Researcher: The target is a DUF488 domain-containing protein from Candidatus Bipolaricaulota.

Target sequence: MALRQTYLSMKSKLPPGAETVLVMRGRGNDDLAPAEELFHEFSELKGEFVPGCGYPSAIHYAWEKSDYERRFRSQIRANPRALARLKELADRATTRDIFLICYEGEDKPCHRHLLLEIAQEEFGAIVDPRPFRPAGDPNSP

Starting nanobody, numbered sequentially: QVQLVESGGALVQPGGSLRLSCAASGFTLNTYSMRWYRQAPGKEREWVAGMMGLTGSTSYEDSVKGRFTISRDDARNTVYLQMNSLKPEDTAVYYCNVRSEDSYWGQGTQVTVSS

The two are predicted to dock like this:
Amino acid sequence: MALRQTYLSMKSKLPPGAETVLVMRGRGNDDLAPAEELFHEFSELKGEFVPGCGYPSAIHYAWEKSDYERRFRSQIRANPRALARLKELADRATTRDIFLICYEGEDKPCHRHLLLEIAQEEFGAIVDPRPFRPAGDPNSP
Amino acid sequence: QVQLVESGGALVQPGGSLRLSCAASGFTLNTYSMRWYRQAPGKEREWVAGMMGLTGSTSYEDSVKGRFTISRDDARNTVYLQMNSLKPEDTAVYYCNVRSEDSYWGQGTQVTVSS
């Protein structure tokens, strides 16, 4: 049992009784979501992306140009409520799978991956970052 | 206390190959994303490749995709950049970078691709 991750359109394919935590803004866990300023800057940078500029996608461009990884990690580590929530999830994940969920698919950077990394580093959380694979998925082994 | 030390830069002919190394200390590589950047004279430092810490997922700047490969050896706490089919426009100082609460950079290693 582990702290795990997936994305919103996969949520309906999770096993019955899987615990899910939505970590995008406005869905009940805003302490685990990017702060408004980072979210807005990231969104604007995605809109500035031009194919052929050197980055493989708008998300990769915005992620790197906003310094998202450093800013988000700093936000979480500076927020005692975020750390307490993440520790609670890490502790419960020892007895059940808990899926952190955001919008981005598996091939894009997303703050849900950073939350797994922080939980492992700060609390020794058991994490499983692998994509969830429902039965019959053509990408399933 | 975080330290990054790049090595492996050299002078090489067009079409040649090099492997750059970035030895890390003061943190565990599989916890943080690692990046390679490069800076040619008179230009801004530009992103080349990245590897996410936990998942190991890789991404590349368009002009190096298919030619460069980022990898890591967790036992040696070292990140690599295998550079194949080198072109004169790849000439730059190459830096590795990790971002935690601060941004940490190595001192860089010079790659020169010239006839």
């Amino acid at each position: 049992m582990a702290l795990r991750q997936t994305y919103l359109s996969m949520k309906s394919k999770l096993p019955p009784g899987a615990e899910t935590v939505l970590v995008m803004r406005g869905r009940g866990n805003d302490d685990l979501a990017p702060a408004e300023e980072l979210f807005h800057e990231f969104s604007e940078l995605k809109g500035e992306f031009v194919p052929g500029c050197g980055y493989p996608s708008a998300i990769h461009y915005a992620w790197e140009k906003s310094d998202y990884e450093r800013r988000f990690r700093s936000q979480i580590r500076a927020n005692p409520r975020a750390l307490a929530r993440l520790k609670e999830l890490a502790d419960r994940a020892t007895t059940r799978d808990i899926f952190l969920i955001c919008y981005e698919g598996e091939d894009k950077p997303c703050h849900r991956h950073l939350l797994l990394e922080i939980a492992q580093e700060e609390f020794g959380a058991i994490v499983d970052p692998r994509p969830f694979r429902p039965a019959g998925d053509p990408n399933s082994p | 206390q975080v330290q990054l030390v790049e090595s492996g830069g050299a002078l090489v002919q067009p079409g040649g190959s090099l492997r750059l190394s970035c030895a890390a200390s003061g943190f565990t590589l599989n916890t943080y994303s690692m990046r390679w950047y490069r800076q040619a004279p008179g230009k801004e430092r530009e992103w080349v490749a990245g590897m996410m810490g936990l998942t190991g997922s890789t991404s590349y700047e368009d002009s190096v995709k298919g030619r460069f490969t980022i990898s890591r050896d967790d036992a040696r706490n070292t990140v690599y950049l295998q550079m194949n089919s080198l072109k004169p426009e790849d000439t730059a100082v190459y830096y590795c970078n990790v971002r935690s609460e601060d941004s940490y950079w190595g001192q860089g290693t010079q790659v020169t691709v010239s006839s």

Modeller: All structures and binding effects here are computed predictions, not experimental measurements.

Researcher: What does Glu101Asp do in the binder's CDR3?

Modeller: Glu101 rests against target Arg77. Predicted binding is essentially unchanged, so the baseline stays. The shorter aspartate keeps the charge but only grazes target Arg70, Arg73 and Arg77, and binder Thr31 and Ser33 lose backbone hydrogen bonds.

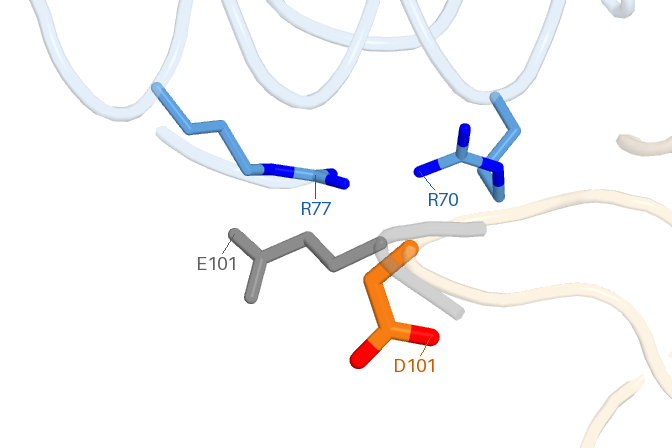
Glu101Asp near target Arg70 and Arg77, with the old side chain gray, the new orange and target residues blue. These views use one predicted model apiece and draw its polar contacts as dashes; the text counts only contacts that most of the models share.

Researcher: And Asn30Ser+Gly53Ile+Glu101Asp?

Modeller: Asn30 in CDR1 has no lasting contact, Gly53 in CDR2 brushes target Glu117, and Glu101 meets target Arg77. This candidate is predicted to bind far worse, with no reliable placement. Glu101Asp alone is neutral, so suspicion falls on the other mutations.

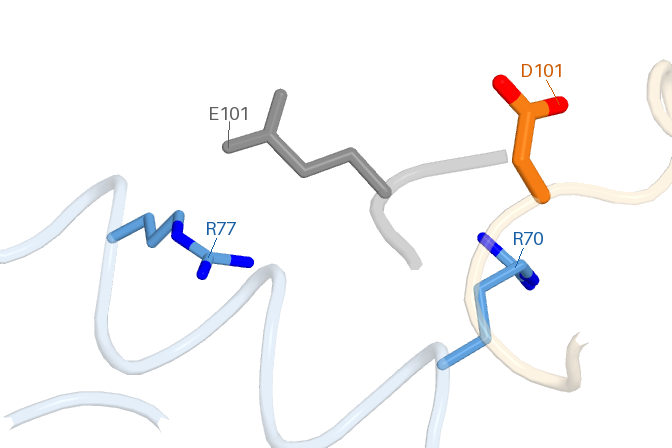
Glu101Asp overlaid on the baseline pose, near target Arg70 and Arg77.

Researcher: What about Arg99Trp+Glu101Asp+Asp102Tyr, all in CDR3?

Modeller: Arg99 forms salt bridges with target Glu64 and Asp67, Glu101 meets target Arg77, and Asp102 skims target Arg70. The modelled interface deteriorates sharply, leaving no dependable pose. Tryptophan cannot replace those salt bridges, a plausible cause, though it is not tested alone.

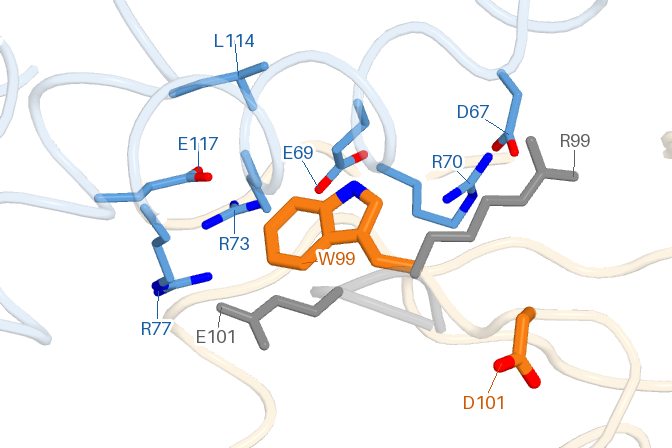
Arg99Trp+Glu101Asp overlaid on the baseline pose, with target residues including Asp67, Glu69 and Arg77.

Researcher: How does Ser100Asp fare in the same loop?

Modeller: Ser100 lightly touches target Arg70 and Arg73. Much weaker binding is predicted, and the complex is uncertain. An acid beside arginines looks attractive, so the contacts don't explain this.

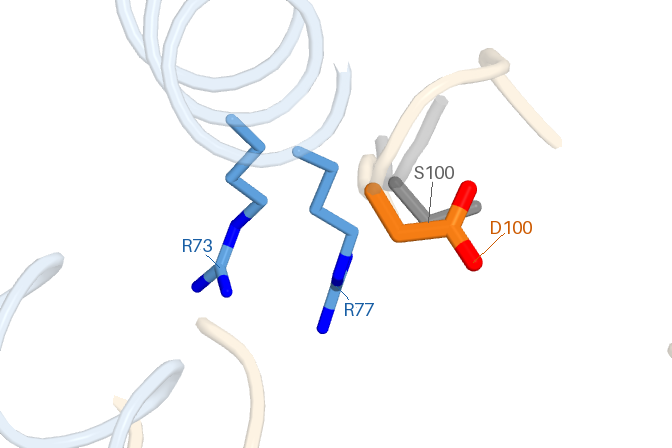
Ser100Asp near target Arg73 and Arg77.

Researcher: What happens with Leu54Asn in CDR2?

Modeller: Leu54 nestles against target Leu116, Glu117, Val127 and Pro129, and its backbone hydrogen-bonds to Glu117. The candidate is predicted to bind far more weakly, without a convincing pose. A polar amide probably suits this largely hydrophobic patch poorly.

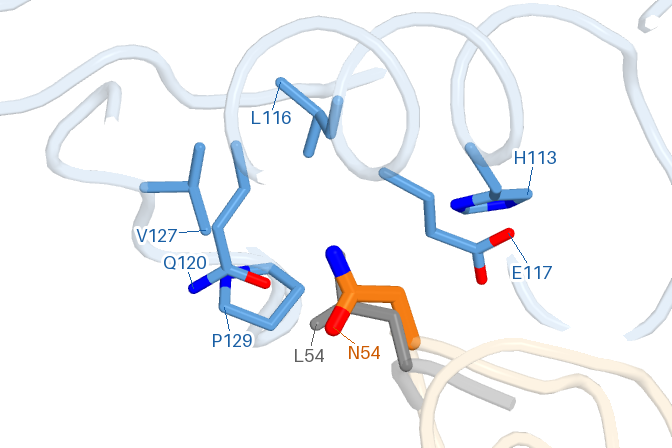
Leu54Asn near target Leu116, Glu117, Val127 and Pro129.

Researcher: And Ser59Gly, further along CDR2?

Modeller: Ser59 just reaches target His60. The modelled interface deteriorates badly, and the binder finds no clear position. So slight a contact hardly accounts for that, although glycine might loosen the backbone.

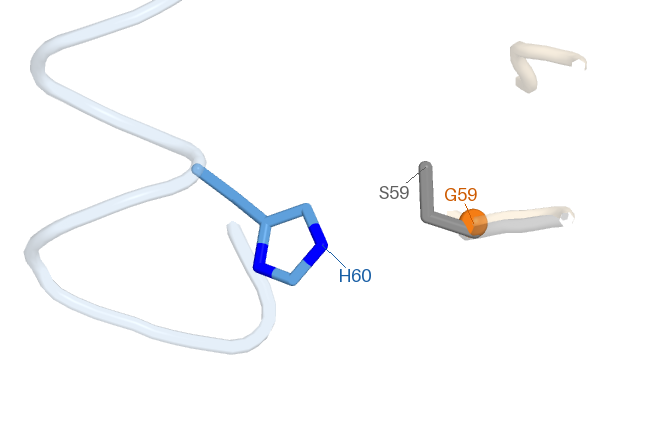
Ser59Gly overlaid on the baseline pose, beside target His60.

Researcher: What does Met52Gln change?

Modeller: Met52 in CDR2 lies against target His113. Predicted binding stays about level, and the baseline is retained. Glutamine hydrogen-bonds to target Glu117 instead, apparently an even trade for the packing.

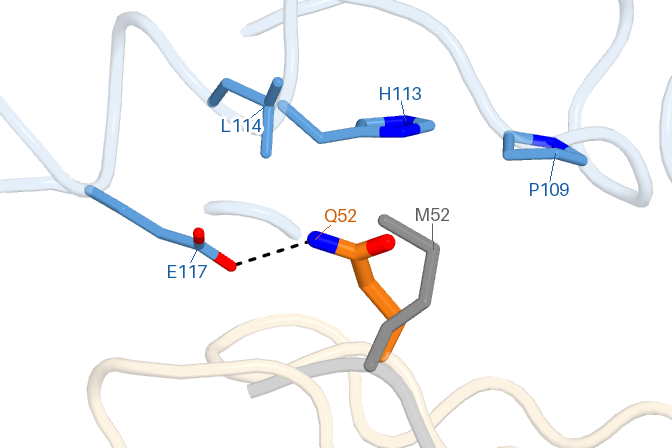
Met52Gln near target His113, Leu114 and Glu117.

Researcher: What about Leu54Ser?

Modeller: This replaces the leucine lying on target Leu116, Glu117, Val127 and Pro129. The candidate is predicted to bind much worse, with no trustworthy pose. Serine and asparagine together suggest that this spot needs nonpolar bulk.

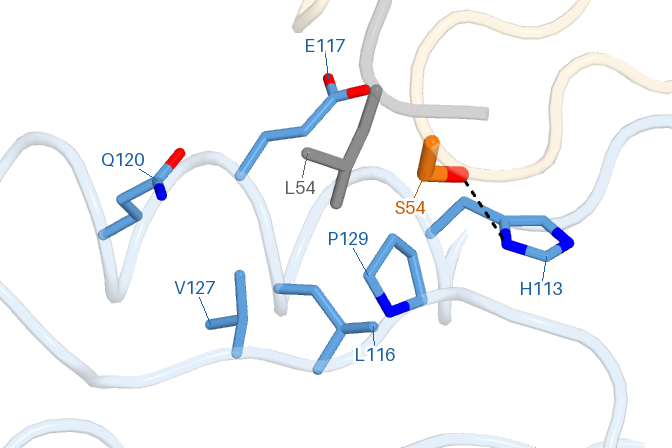
Leu54Ser near target Leu116, Val127 and Pro129.

Researcher: And Arg35Tyr in CDR1?

Modeller: Arg35 makes salt bridges to target Glu64 and Glu69. Far weaker binding is predicted, with the placement unresolved. Neutral tyrosine probably leaves both acids without their positive partner.

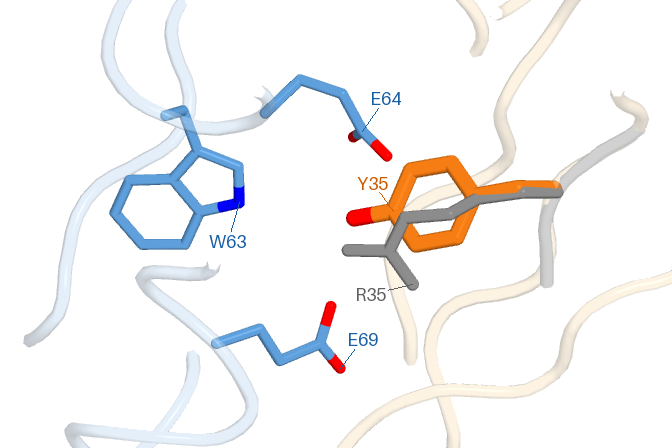
Arg35Tyr overlaid on the baseline pose, near target Trp63, Glu64 and Glu69.

Researcher: How does Ser57Leu do in CDR2?

Modeller: Ser57 has no persistent contact with the target. The candidate is predicted to bind more tightly and becomes the baseline. Leucine reaches target Asp107 and Lys108 in a loop, and the added packing seems to outweigh a backbone hydrogen bond lost by binder Ser33.

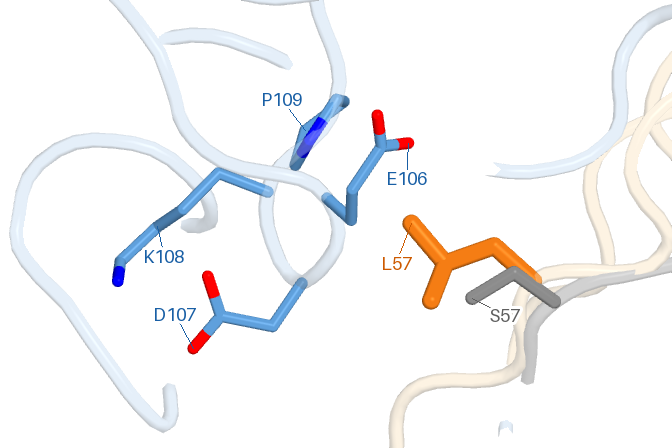
Ser57Leu beside target Asp107, Lys108 and Pro109.

Researcher: What does Gly53Ile alone do to that baseline?

Modeller: Gly53 only brushes target Glu117. The modelled interface deteriorates severely, and no firm pose emerges. With these neighbours, a branched side chain may strain the loop.

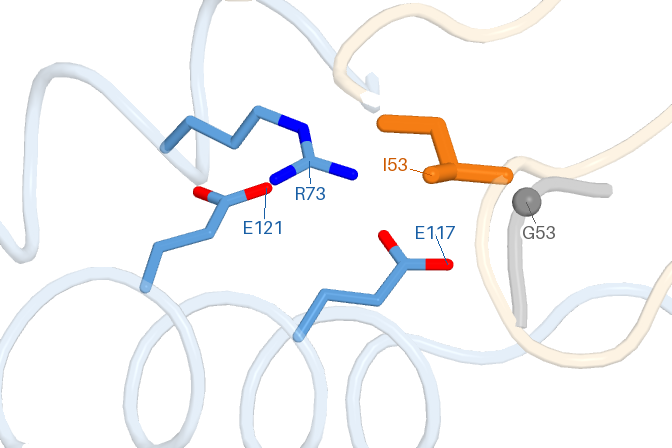
Gly53Ile near target Arg73, Glu117 and Glu121.

Researcher: And Ser33Asn+Arg35His+Met52Asn?

Modeller: Ser33 hydrogen-bonds to target Glu69, Arg35 pairs with target Glu64 and Glu69, and Met52 sits on target Pro109 and His113. The combination is predicted to bind far worse and lacks a credible pose. Losing arginine's charge would fit the Arg35Tyr result, but any of these mutations could contribute.

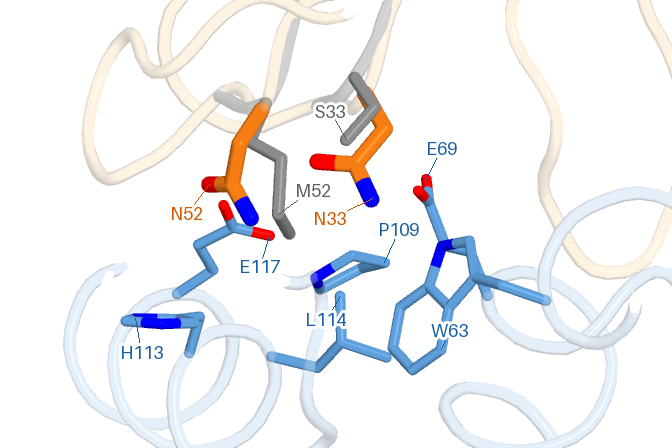
Ser33Asn+Met52Asn overlaid on the baseline pose, near target Glu69, Pro109 and His113.

Researcher: What about Tyr32His+Gly53Ile+Thr55Val?

Modeller: Tyr32 in CDR1 contacts target Arg73 and hydrogen-bonds to target Glu121. In CDR2, Gly53 skims target Glu117 and Thr55 rests on target His113. The modelled interface improves, and all three mutations carry forward.

His32 only grazes Glu121 and Ile53 has no stable contact, while Val55 keeps His113 and adds target Pro129. Binder Thr31, Met52 and Ser59 gain packing on target Glu117, Leu114 and His60 respectively, while binder Tyr37 and Leu54 lose hydrogen bonds. Nonpolar valine may suit the proline, but no mutation can take sole credit. Isoleucine's effect at 53 appears to depend on its neighbours.

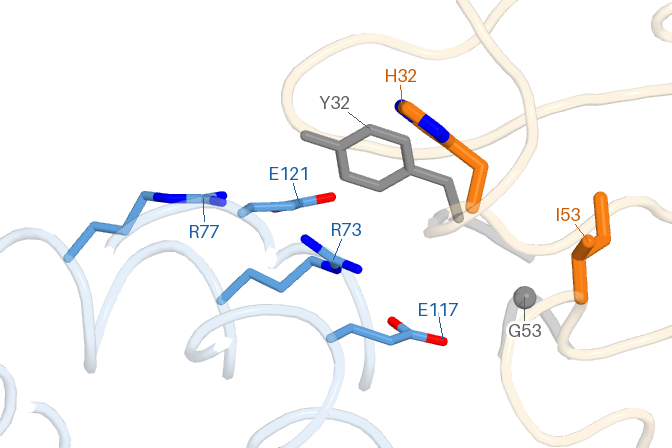
Tyr32His+Gly53Ile near target Arg73, Glu117 and Glu121.

Researcher: What does Glu101Asp do in this background?

Modeller: Glu101 now forms a salt bridge with target Arg77. The candidate is predicted to bind better and becomes the baseline. Aspartate bridges to both target Arg73 and Arg77, which probably outweighs repulsion from nearby target Glu121. The same mutation is neutral in the starting design, so its value seems to depend on the surrounding loops.

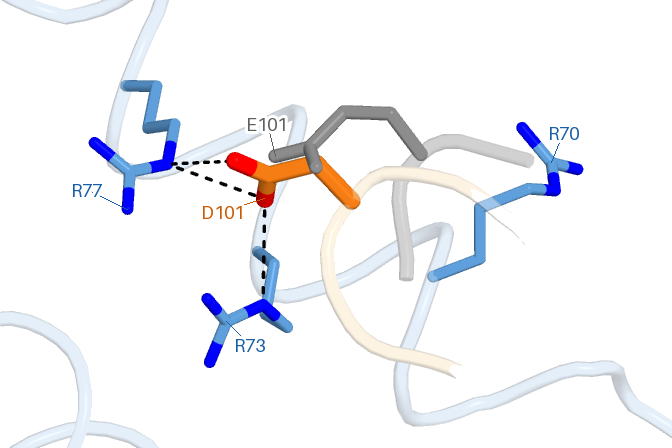
Glu101Asp near target Arg70, Arg73 and Arg77.

Researcher: And Leu57Phe?

Modeller: Leu57 lies along target Asp107, Lys108 and Pro109. Much weaker binding is predicted. Phenylalanine keeps those contacts and adds target Glu106, but binder Asn30 and Thr31 lose their hydrogen bonds to target Gln120 and Glu121. The larger ring may shift the binder, gaining locally at CDR1's expense.

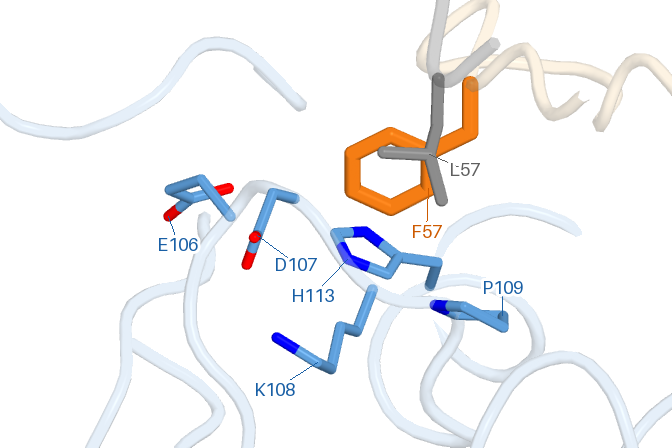
Leu57Phe beside target Glu106, Asp107, Lys108 and Pro109.

Researcher: How about Thr31Lys in CDR1?

Modeller: Thr31 fits against target Glu117, Gln120 and Glu121, hydrogen-bonding to the last. The modelled interface deteriorates greatly. Despite its complementary charge, lysine scarcely reaches Glu121. Binder Ile53 gains contact with Glu117, but Asn30 loses its bond to target Gln120 and Asp101 its bridge to target Arg73. The long side chain probably cannot reproduce threonine's close fit.

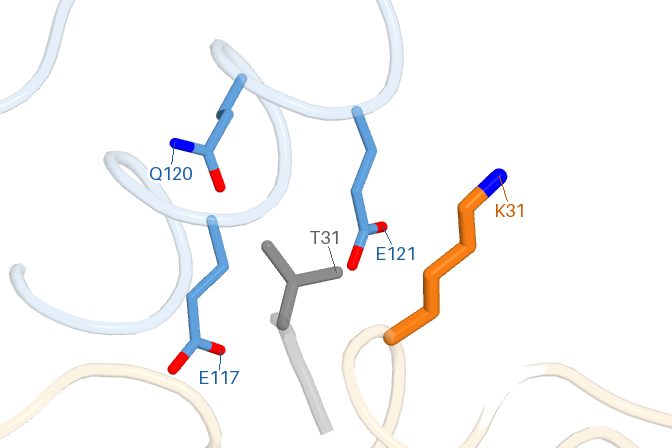
Thr31Lys near target Glu117, Gln120 and Glu121.

Researcher: And Thr31Gly+His32Tyr+Met52Arg?

Modeller: Thr31 holds those same contacts, His32 brushes target Glu117, and Met52 sits among target Trp63, Pro109, His113 and Leu114. The candidate is predicted to bind far more weakly, with no settled pose. Removing threonine's hydroxyl or putting a charge into methionine's largely nonpolar pocket could each hurt, but the effects cannot be separated.

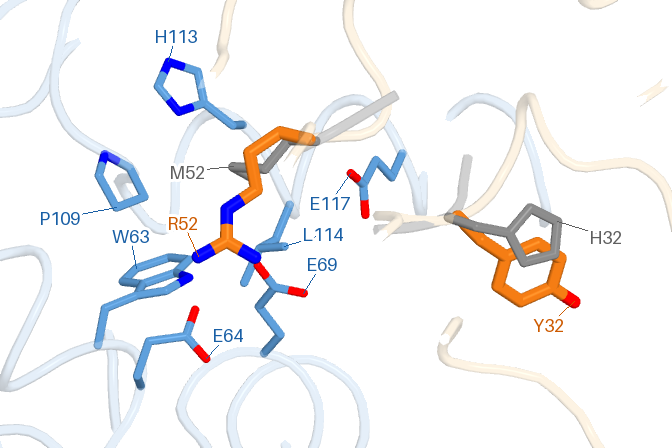
His32Tyr+Met52Arg overlaid on the baseline pose, with target residues including Trp63, His113 and Glu117.

Researcher: Which design comes out best overall?

Modeller: The one carrying Tyr32His+Gly53Ile+Thr55Val+Ser57Leu+Glu101Asp. It is predicted to bind far better than the start, with a confidently modelled interface.

Final sequence: QVQLVESGGALVQPGGSLRLSCAASGFTLNTHSMRWYRQAPGKEREWVAGMMILVGLTSYEDSVKGRFTISRDDARNTVYLQMNSLKPEDTAVYYCNVRSDDSYWGQGTQVTVSS

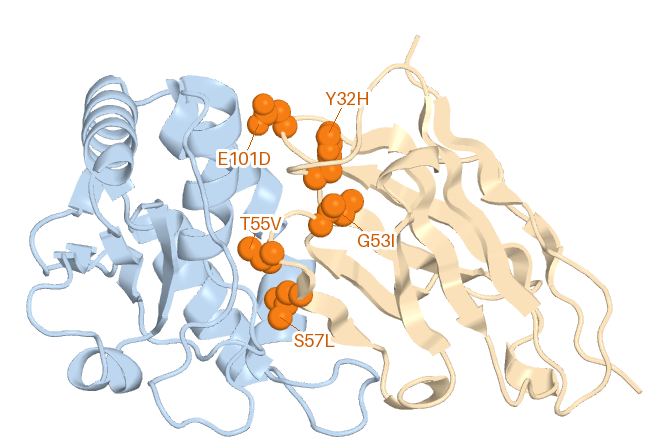
The final complex, with the target pale blue, the binder pale orange and mutated side chains as orange spheres.

Researcher: What does this target want from a binder?

Modeller: The predictions favor matched charges: arginines at binder positions 35 and 99 facing target Glu64, with Arg35 also reaching Glu69, and aspartate at 101 facing target Arg73 and Arg77. They favor compact hydrogen-bonding residues in CDR1, with Asn30, Thr31 and Ser33 meeting target Gln120, Glu121 and Glu69.

In CDR2 they favor moderately sized nonpolar side chains: Leu54 on target Leu116 and Val127, Val55 on target His113 and Pro129, and Leu57 along the target loop from Asp107 to Pro109. Met52 packs beside target His113, though glutamine is tolerated in the starting design. Framework Trp47, Glu61 and Asp62 hold the target loop from Gly54 to Pro56.

They argue against removing either binder arginine, and against small polar residues at 54, phenylalanine at 57, glycine at 59, lysine at 31 and aspartate at 100. Isoleucine at 53 is favored only in combination with His32 and Val55.